# Tuning a nanobody against a carboxymuconolactone decarboxylase-like protein

The target is a bacterial protein with a carboxymuconolactone decarboxylase-like domain. The site lies near the start of its chain, where helices and loops present a mix of charged, polar and hydrophobic side chains.

Target sequence: MTESKKSGVDVRRQVMGDAFVDRALGNATEFTQPLQDFVNEHAWGGVWNREGLPLKTRSLITLAALTALKCPQELKGHVRGALNNGCTVDEIREALLHCAVYAGVPAAIDAFRAAQEVIDSYEKS

The binder is a 115-residue nanobody, numbered sequentially along its chain.

Starting sequence: QVQLQESGGGLVQPGGSLRLSCAASGSVSGIKLMGWYRQPPGKQREWVATITSNGIINYADSVKGRFAISRDNAKNTVYLQMNDLKPEDTAVYYCNAFTRDTDSWGQGTQVTVSS

The predicted pose of the binder on its target:
Amino acid sequence: MTESKKSGVDVRRQVMGDAFVDRALGNATEFTQPLQDFVNEHAWGGVWNREGLPLKTRSLITLAALTALKCPQELKGHVRGALNNGCTVDEIREALLHCAVYAGVPAAIDAFRAAQEVIDSYEKS
Amino acid sequence: QVQLQESGGGLVQPGGSLRLSCAASGSVSGIKLMGWYRQPPGKQREWVATITSNGIINYADSVKGRFAISRDNAKNTVYLQMNDLKPEDTAVYYCNAFTRDTDSWGQGTQVTVSS
């Protein structure tokens, strides 16, 4: 079979960028390595690799989930991933604003703050 | 600062093999990950393989099963064994090393797969 499912690491590099993945894998320790293995296999190889949604749509869903969970460090990485996948700044704004209604204004404020940092630096890459 | 020097490139026929080497020098004690990228003619540089300081190896799908990365810690050298080479493997191959938040790059070695 030819166009089979990409491996998790390939999808992760496509979405998050080679530099991001090099940092994640290079900085992994013996203690944290099983989490990197799990993420590569199950998140990237199990869900992101599915054809049912475009990658940009998966990025917006991920931003919403991370906003609701109040995970701004992970949110920053995925804002970059969303931009890599072709999401516009306007689309990211609308997704985060939507979260203010359903996840609460304080969570959305933190998400906007984190997203602004990435957007400001993105044109440098 | 880390300096990287690739070697081992050349001209090979389809189905053939080559072994690339990358020797690291300078501030090598901080290297956490080394790897290989390649830039095919007219295309952007693409990831090929990485090996971490604790021995975790990953390959791009396009080379899995045909390429093997290895490392000699005593020599601070990584190798890329390339088997069953195809014309699409033609590229300049770059070694890289990641140290904390910074990547260092070699100058590249040409691999040409042509009949």

In the starting model, the nanobody's framework meets target V9, R13 and D22, while its CDR loops reach toward target R23, L25, G26 and Q33. All structures and outcomes here are computed rather than measured, however believable they look. Every mutation is in the nanobody, and each variant is built on the best design so far and compared with it.

## 1. T52S

T52, in CDR2, only grazes target L25. What might serine here do to binding?

Very little, by prediction, so threonine stays. S52 makes the same faint contact, which suggests that threonine's methyl group adds little in this design.

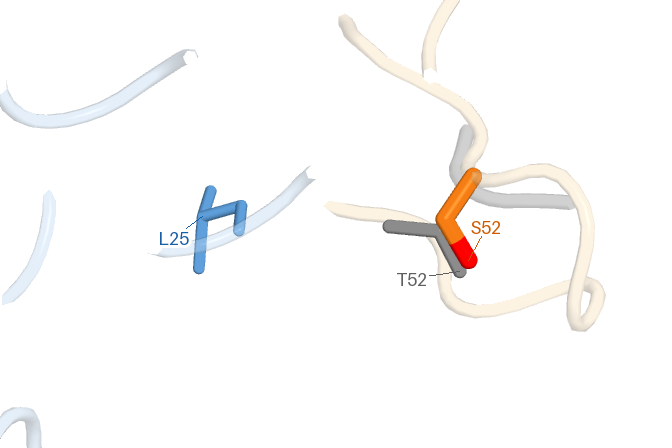
T52S beside target L25, with the old side chain in gray, the new one in orange and target residues in blue. Only one of the repeated predictions is pictured each time, with dashes for its possible hydrogen bonds; the text follows the consensus of the predictions, so the two can differ.

## 2. T52R

Could swapping the same threonine, at the edge of target L25, for arginine strengthen predicted binding?

No, predicted binding falls sharply. The model cannot place this variant on the target with confidence. A long, charged side chain may simply not fit here.

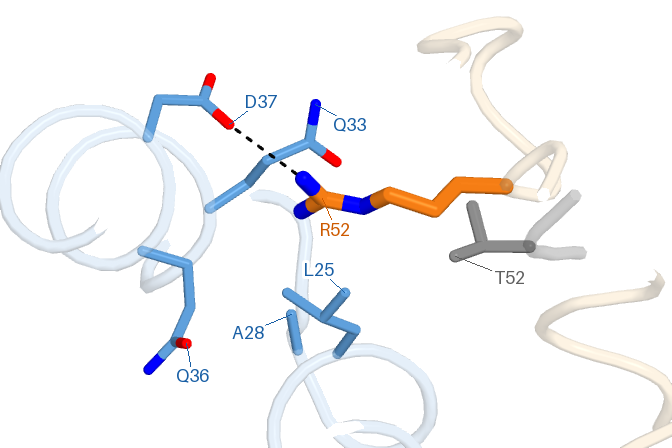
T52R with target L25, A28, Q33 and D37.

## 3. F98Q

F98, in CDR3, rests against target R23. Is glutamine likely to help, hurt or make no difference?

It looks neutral in the model and is not kept. Q98 touches target D22 and R23 and hydrogen-bonds to the R23 backbone. Elsewhere, binder Y37 loses its hydrogen bond to target R13, and binder D103 is no longer near the like-charged D22. The gains and losses may cancel.

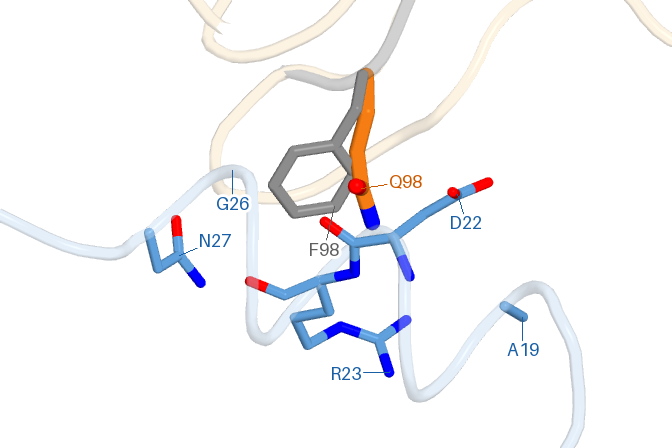
F98Q with target D22, R23, G26 and N27.

## 4. K32Y

K32, in CDR1, lies against target G26. How should a tyrosine variant rank against the best design so far?

Far below it in predicted binding. No reliable pose emerges, so any explanation is tentative, but a rigid ring may fit poorly where flexible lysine lies close to the target's backbone.

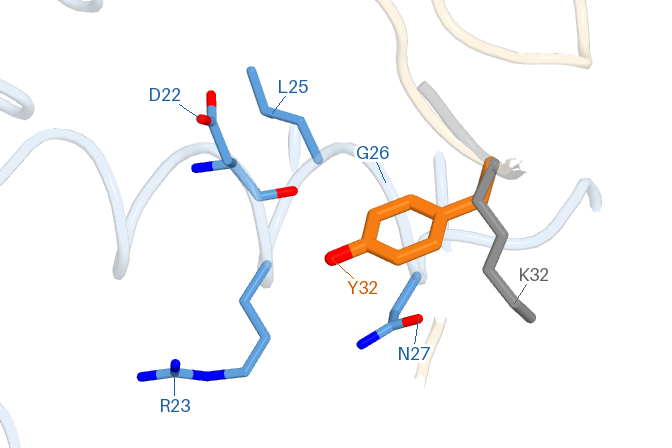
K32Y laid onto the earlier design's pose, with target L25, G26 and N27.

## 5. N54L

N54, in CDR2, brushes the target loop at A28, T29 and E30. What would you expect from leucine?

Stronger predicted binding, making this the best design so far. L54 settles against target T29, and binder K32 now also reaches target N27. Leucine plausibly turns a loose polar encounter into hydrophobic contact with the threonine's methyl group.

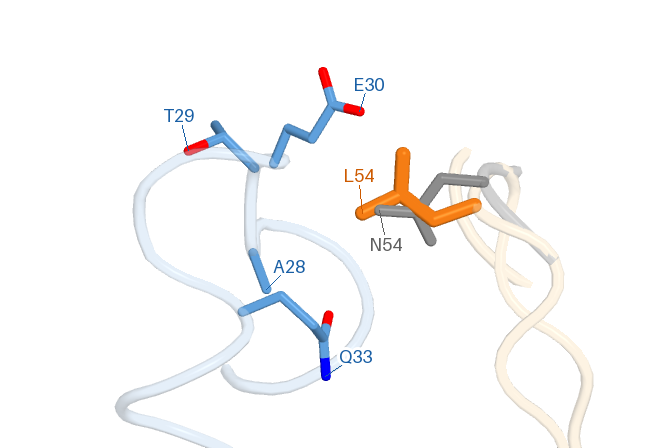
N54L with target A28, T29 and E30.

## 6. F98E

With L54 in place, F98 touches target D22, R23, G26 and N27. Could glutamate improve predicted binding?

No, it is expected to weaken binding greatly. E98 forms a salt bridge with target R23, but also sits near the negative D22 and gives up G26 and N27. Binder K32 and R100 lose N27 too. Since uncharged glutamine was tolerated earlier, the new charge is the likely problem, even though binder D103 no longer lies near D22.

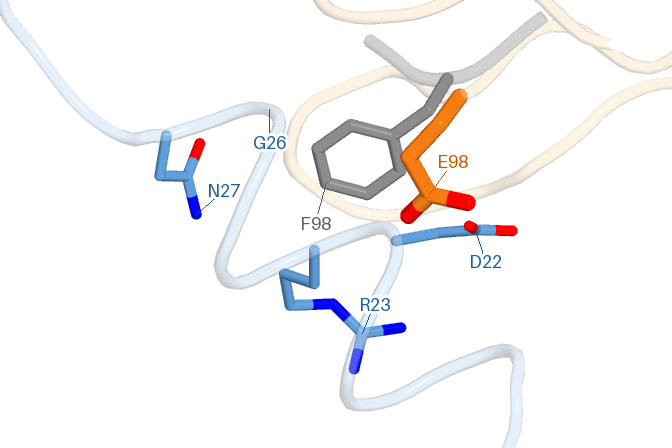
F98E with target D22, R23, G26 and N27.

## 7. F98Y

Tyrosine adds a hydroxyl to the ring that spans target D22, R23, G26 and N27. Is that beneficial, detrimental or neutral?

Neutral in the prediction, so phenylalanine stays. Y98 touches target R23 and hydrogen-bonds to N27, while binder K32 and R100 lose their contacts with N27. One way of holding that asparagine seems to replace another.

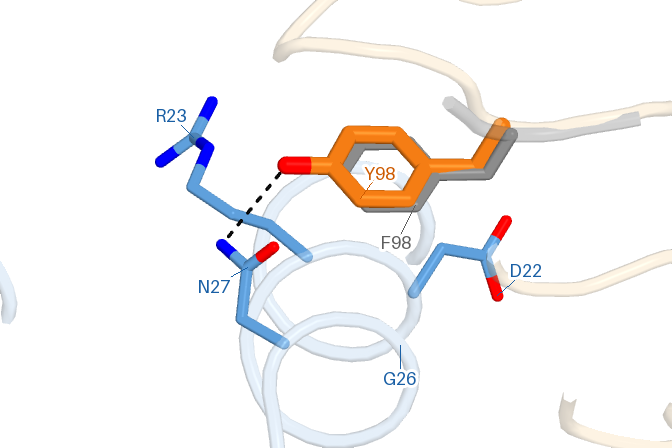
F98Y with target D22, R23, G26 and N27.

## 8. K32F, N58R and R100M

K32 touches target G26 and N27, N58 in CDR2 touches target V9, and the backbone of R100 in CDR3 hydrogen-bonds to target N27. Where should a variant with all three mutations rank?

Far below the best design so far, with no trustworthy predicted pose. The ring at position 32 is a suspect, given K32Y, but the three effects cannot be separated.

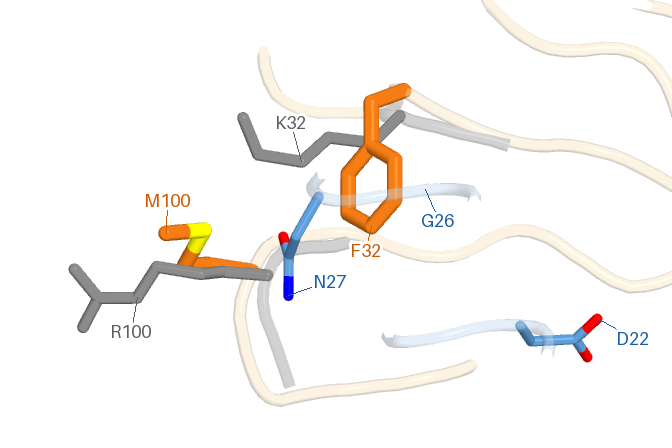
K32F and R100M laid onto the earlier design's pose, with target D22, G26 and N27.

## 9. N58D, F98Y and R100T

N58 meets target V9, F98 covers target D22, R23, G26 and N27, and R100's backbone bonds to N27. What might these mutations do together?

Predicted binding stays about level, and none is kept. D58 still touches V9, Y98 hydrogen-bonds to N27, and T100 has no lasting target contact. Binder K32 gains a hydrogen bond to N27, and binder L54 reaches target E30. Again, contacts seem to be traded without a net gain.

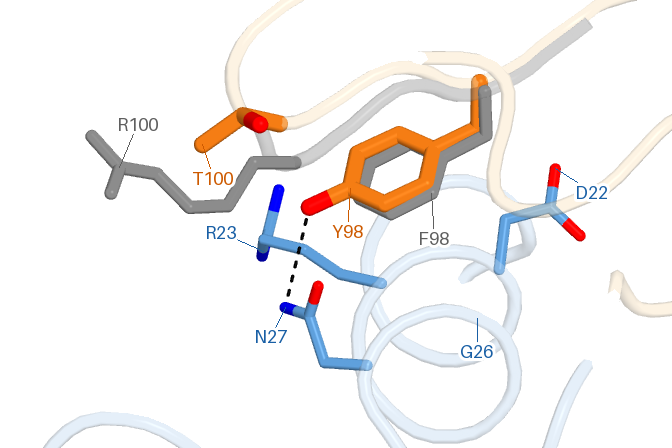
F98Y and R100T with target D22, R23, G26 and N27.

## 10. T52V

T52 now sits against target L25. Could valine, similar in shape but fully hydrophobic, boost predicted binding?

No, it is predicted to weaken binding. V52 still touches L25, so the contacts do not explain the drop. Serine was tolerated earlier, which hints that the hydroxyl matters, perhaps for the shape of CDR2.

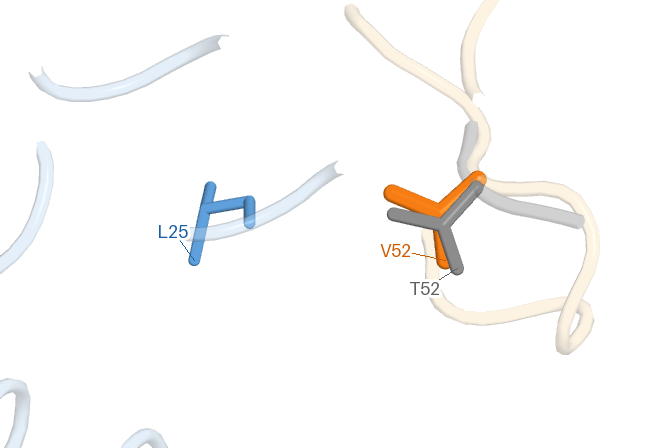
T52V beside target L25.

## 11. L33F, I56V and Y59A

L33, in CDR1, nestles against target D22, L25 and G26. In CDR2, I56 touches target Q33 and Y59 skims target D10. Is this combination helpful, harmful or neutral?

Harmful, by prediction. V56 and A59 keep the old contacts, but F33 loses L25. Binder K32 and F98 also let go of target N27, and F98 of G26. The larger ring may disturb the fit, though no mutation is tested alone.

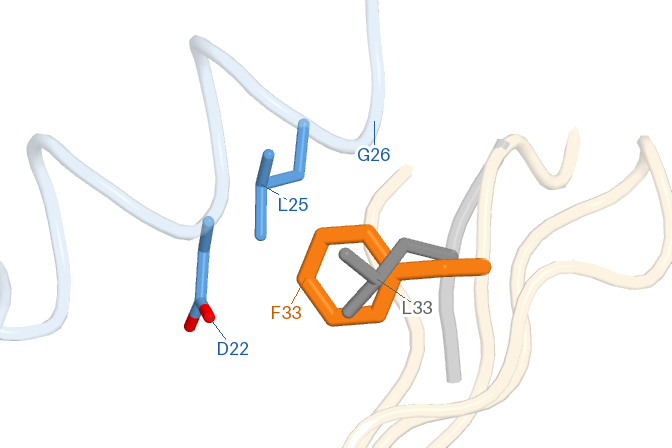
L33F with target D22, L25 and G26.

## 12. I56V, N96L and F98Y

I56 touches target Q33, N96 in CDR3 grazes target D22, and F98 spans target D22, R23, G26 and N27. How should this variant compare with the best design so far?

It ranks higher in predicted binding, and all three mutations carry forward. V56 keeps Q33, L96 still only grazes D22, and Y98 touches R23 and G26 and hydrogen-bonds to N27. Binder R100 loses its backbone bond to N27, while binder D103 no longer sits near D22, possibly easing repulsion. F98Y alone looked neutral, so the gain appears to need at least one of its companions.

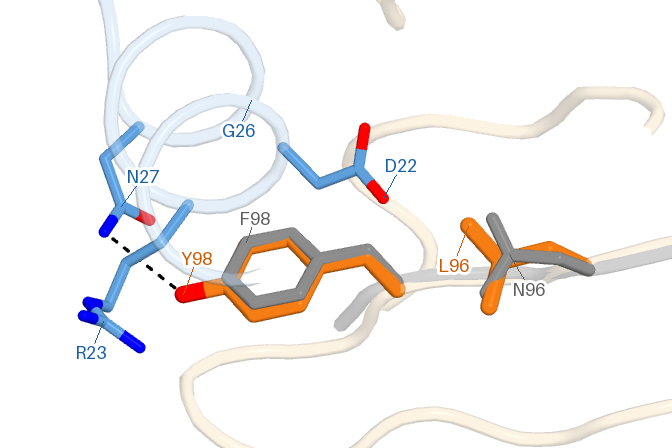
F98Y and N96L with target D22, R23, G26 and N27.

## 13. T52R

In the updated design, T52 still lies against target L25. What should arginine do in this setting?

It is expected to weaken binding a great deal. This time R52 has a pose, touching L25 and hydrogen-bonding to its backbone. Those contacts do not account for the loss, but the results at this position fit a preference for a small side chain with a hydroxyl.

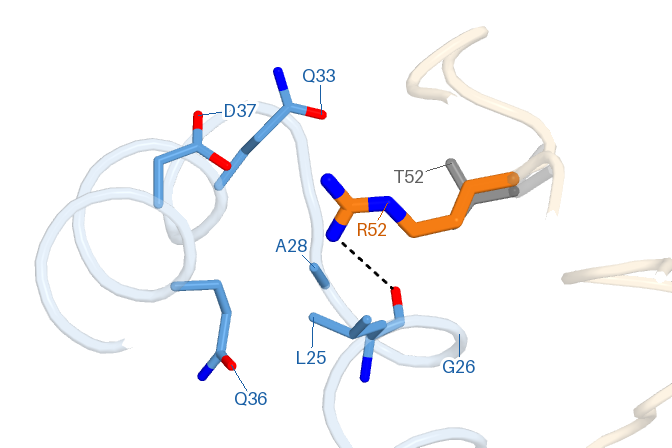
T52R with target L25, G26, Q33 and D37.

## 14. T50Y

T50, in CDR2, makes only glancing contact with target R13 and D22. Could tyrosine strengthen predicted binding?

No, predicted binding is much weaker. Y50 reaches target L25, but binder T52 loses it. Binder L54 picks up target E30 and binder D61 picks up target K6, suggesting that the ring shifts the interface to make room for itself.

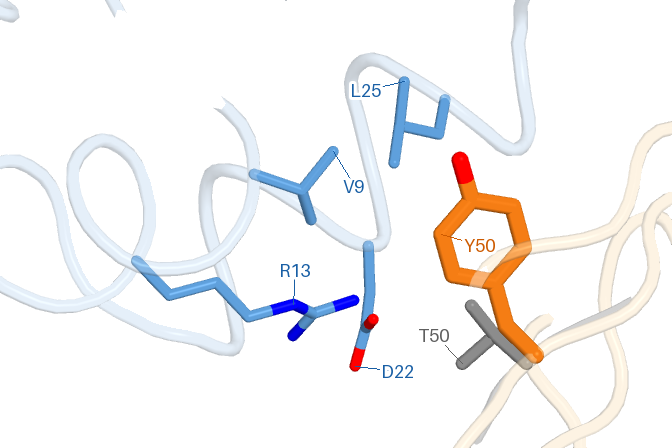
T50Y with target V9, R13, D22 and L25.

## 15. N58Y

N58 touches only target V9. Would tyrosine be beneficial, detrimental or neutral?

Beneficial in the model, and this becomes the best design so far. Y58 keeps V9, extends to target L25 and hydrogen-bonds to target Q33. The ring plausibly bridges the hydrophobic side chains while its hydroxyl finds a polar partner. Unlike Y50, it reaches L25 without displacing binder T52.

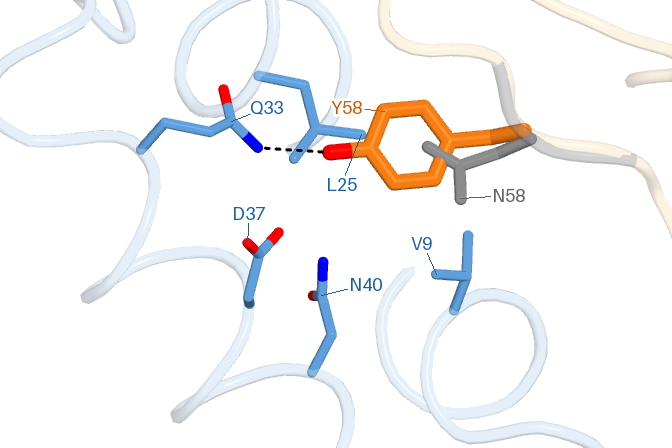
N58Y with target V9, L25 and Q33.

## 16. D103T

D103, in CDR3, now has no persistent contact with the target. Where should a threonine variant rank?

About level in predicted binding, so aspartate stays. T103 is also out of contact, although binder K32 gains a hydrogen bond to target N27. With position 103 already away from target D22, there is probably little repulsion left to remove.

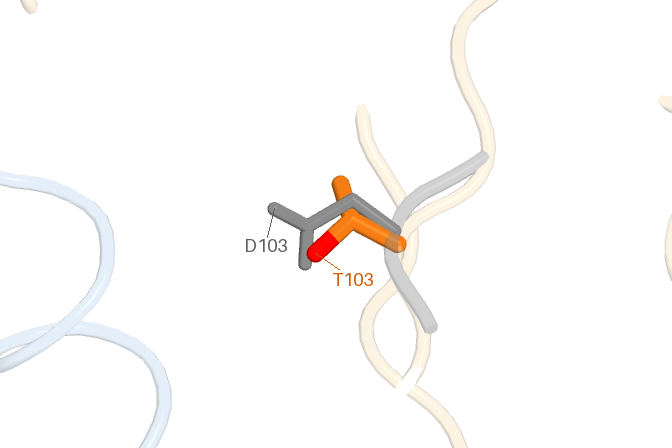
D103T, with no target residue close enough to be drawn.

## 17. R100P

R100 has had no stable target contact since losing its bond to target N27. What might proline change?

Nothing much for predicted binding, and it is not kept. P100 makes no lasting contact either, and CDR3 seems to tolerate its more constrained backbone.

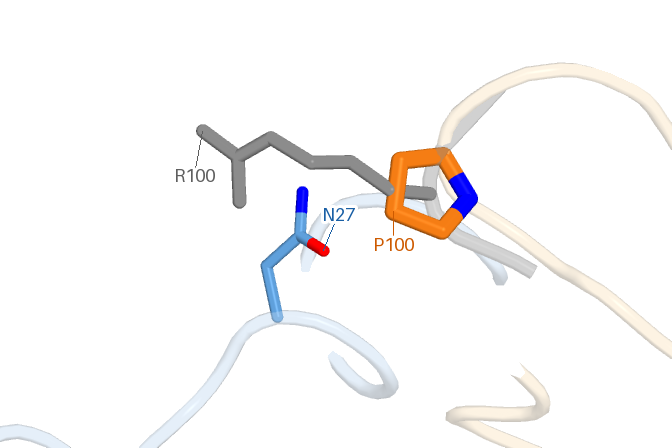
R100P near target N27.

## 18. M34E

M34, in CDR1, does not consistently touch the target. Could glutamate improve predicted binding?

No, binding is expected to stay about level, so methionine remains. E34 also stays off the target, and a new hydrogen bond from binder T50 to target R13 brings no clear predicted gain.

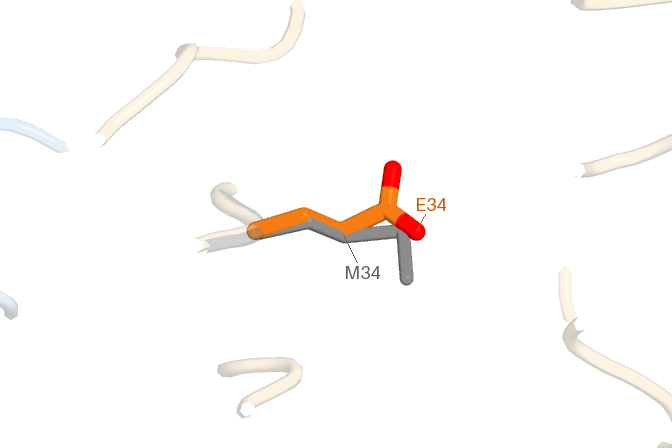
M34E, with no target residue close enough to be drawn.

## The resulting design

The best design overall is variant 15, carrying N54L, I56V, N58Y, N96L and F98Y. Its predicted binding is far better than the starting nanobody's, and its interface is modelled with confidence.

Final sequence: QVQLQESGGGLVQPGGSLRLSCAASGSVSGIKLMGWYRQPPGKQREWVATITSLGVIYYADSVKGRFAISRDNAKNTVYLQMNDLKPEDTAVYYCLAYTRDTDSWGQGTQVTVSS

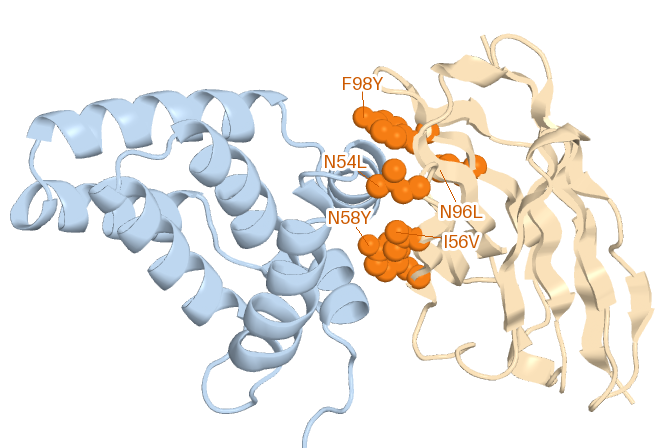
The final complex, with the target in pale blue, the binder in pale orange and side chains that differ from the start as orange spheres.

## What this target wants from a binder

The predictions favor keeping the framework contacts, though these were never mutated. Binder Y37 hydrogen-bonds to target R13 and D22, W47 covers target V9 and R13, and D61 hydrogen-bonds to target S7 and, through the backbone, to D10.

In CDR2, they favor hydrophobic leucine at 54 against target T29, and tyrosine at 58 to span target V9 and L25 and bond to Q33. These are the two mutations that improve predicted binding on their own. Binder position 52 suits a small, hydroxyl-bearing residue beside target L25, and valine at 56 is enough to touch target Q33.

Along target D22 to N27, the models favor binder K32, L33 and an uncharged residue at 98, where tyrosine can hydrogen-bond to target N27. That tyrosine brings a predicted gain only together with V56 and L96. Binder positions 34, 100 and 103 tolerate the substitutions tried on the final design.

The predictions argue against aromatic rings at binder positions 32 and 50, arginine or valine at 52, glutamate at 98 and, less certainly, phenylalanine at 33. A new salt bridge or hydrogen bond is not enough by itself: the favored side chains add contact while leaving their neighbors' fit largely intact.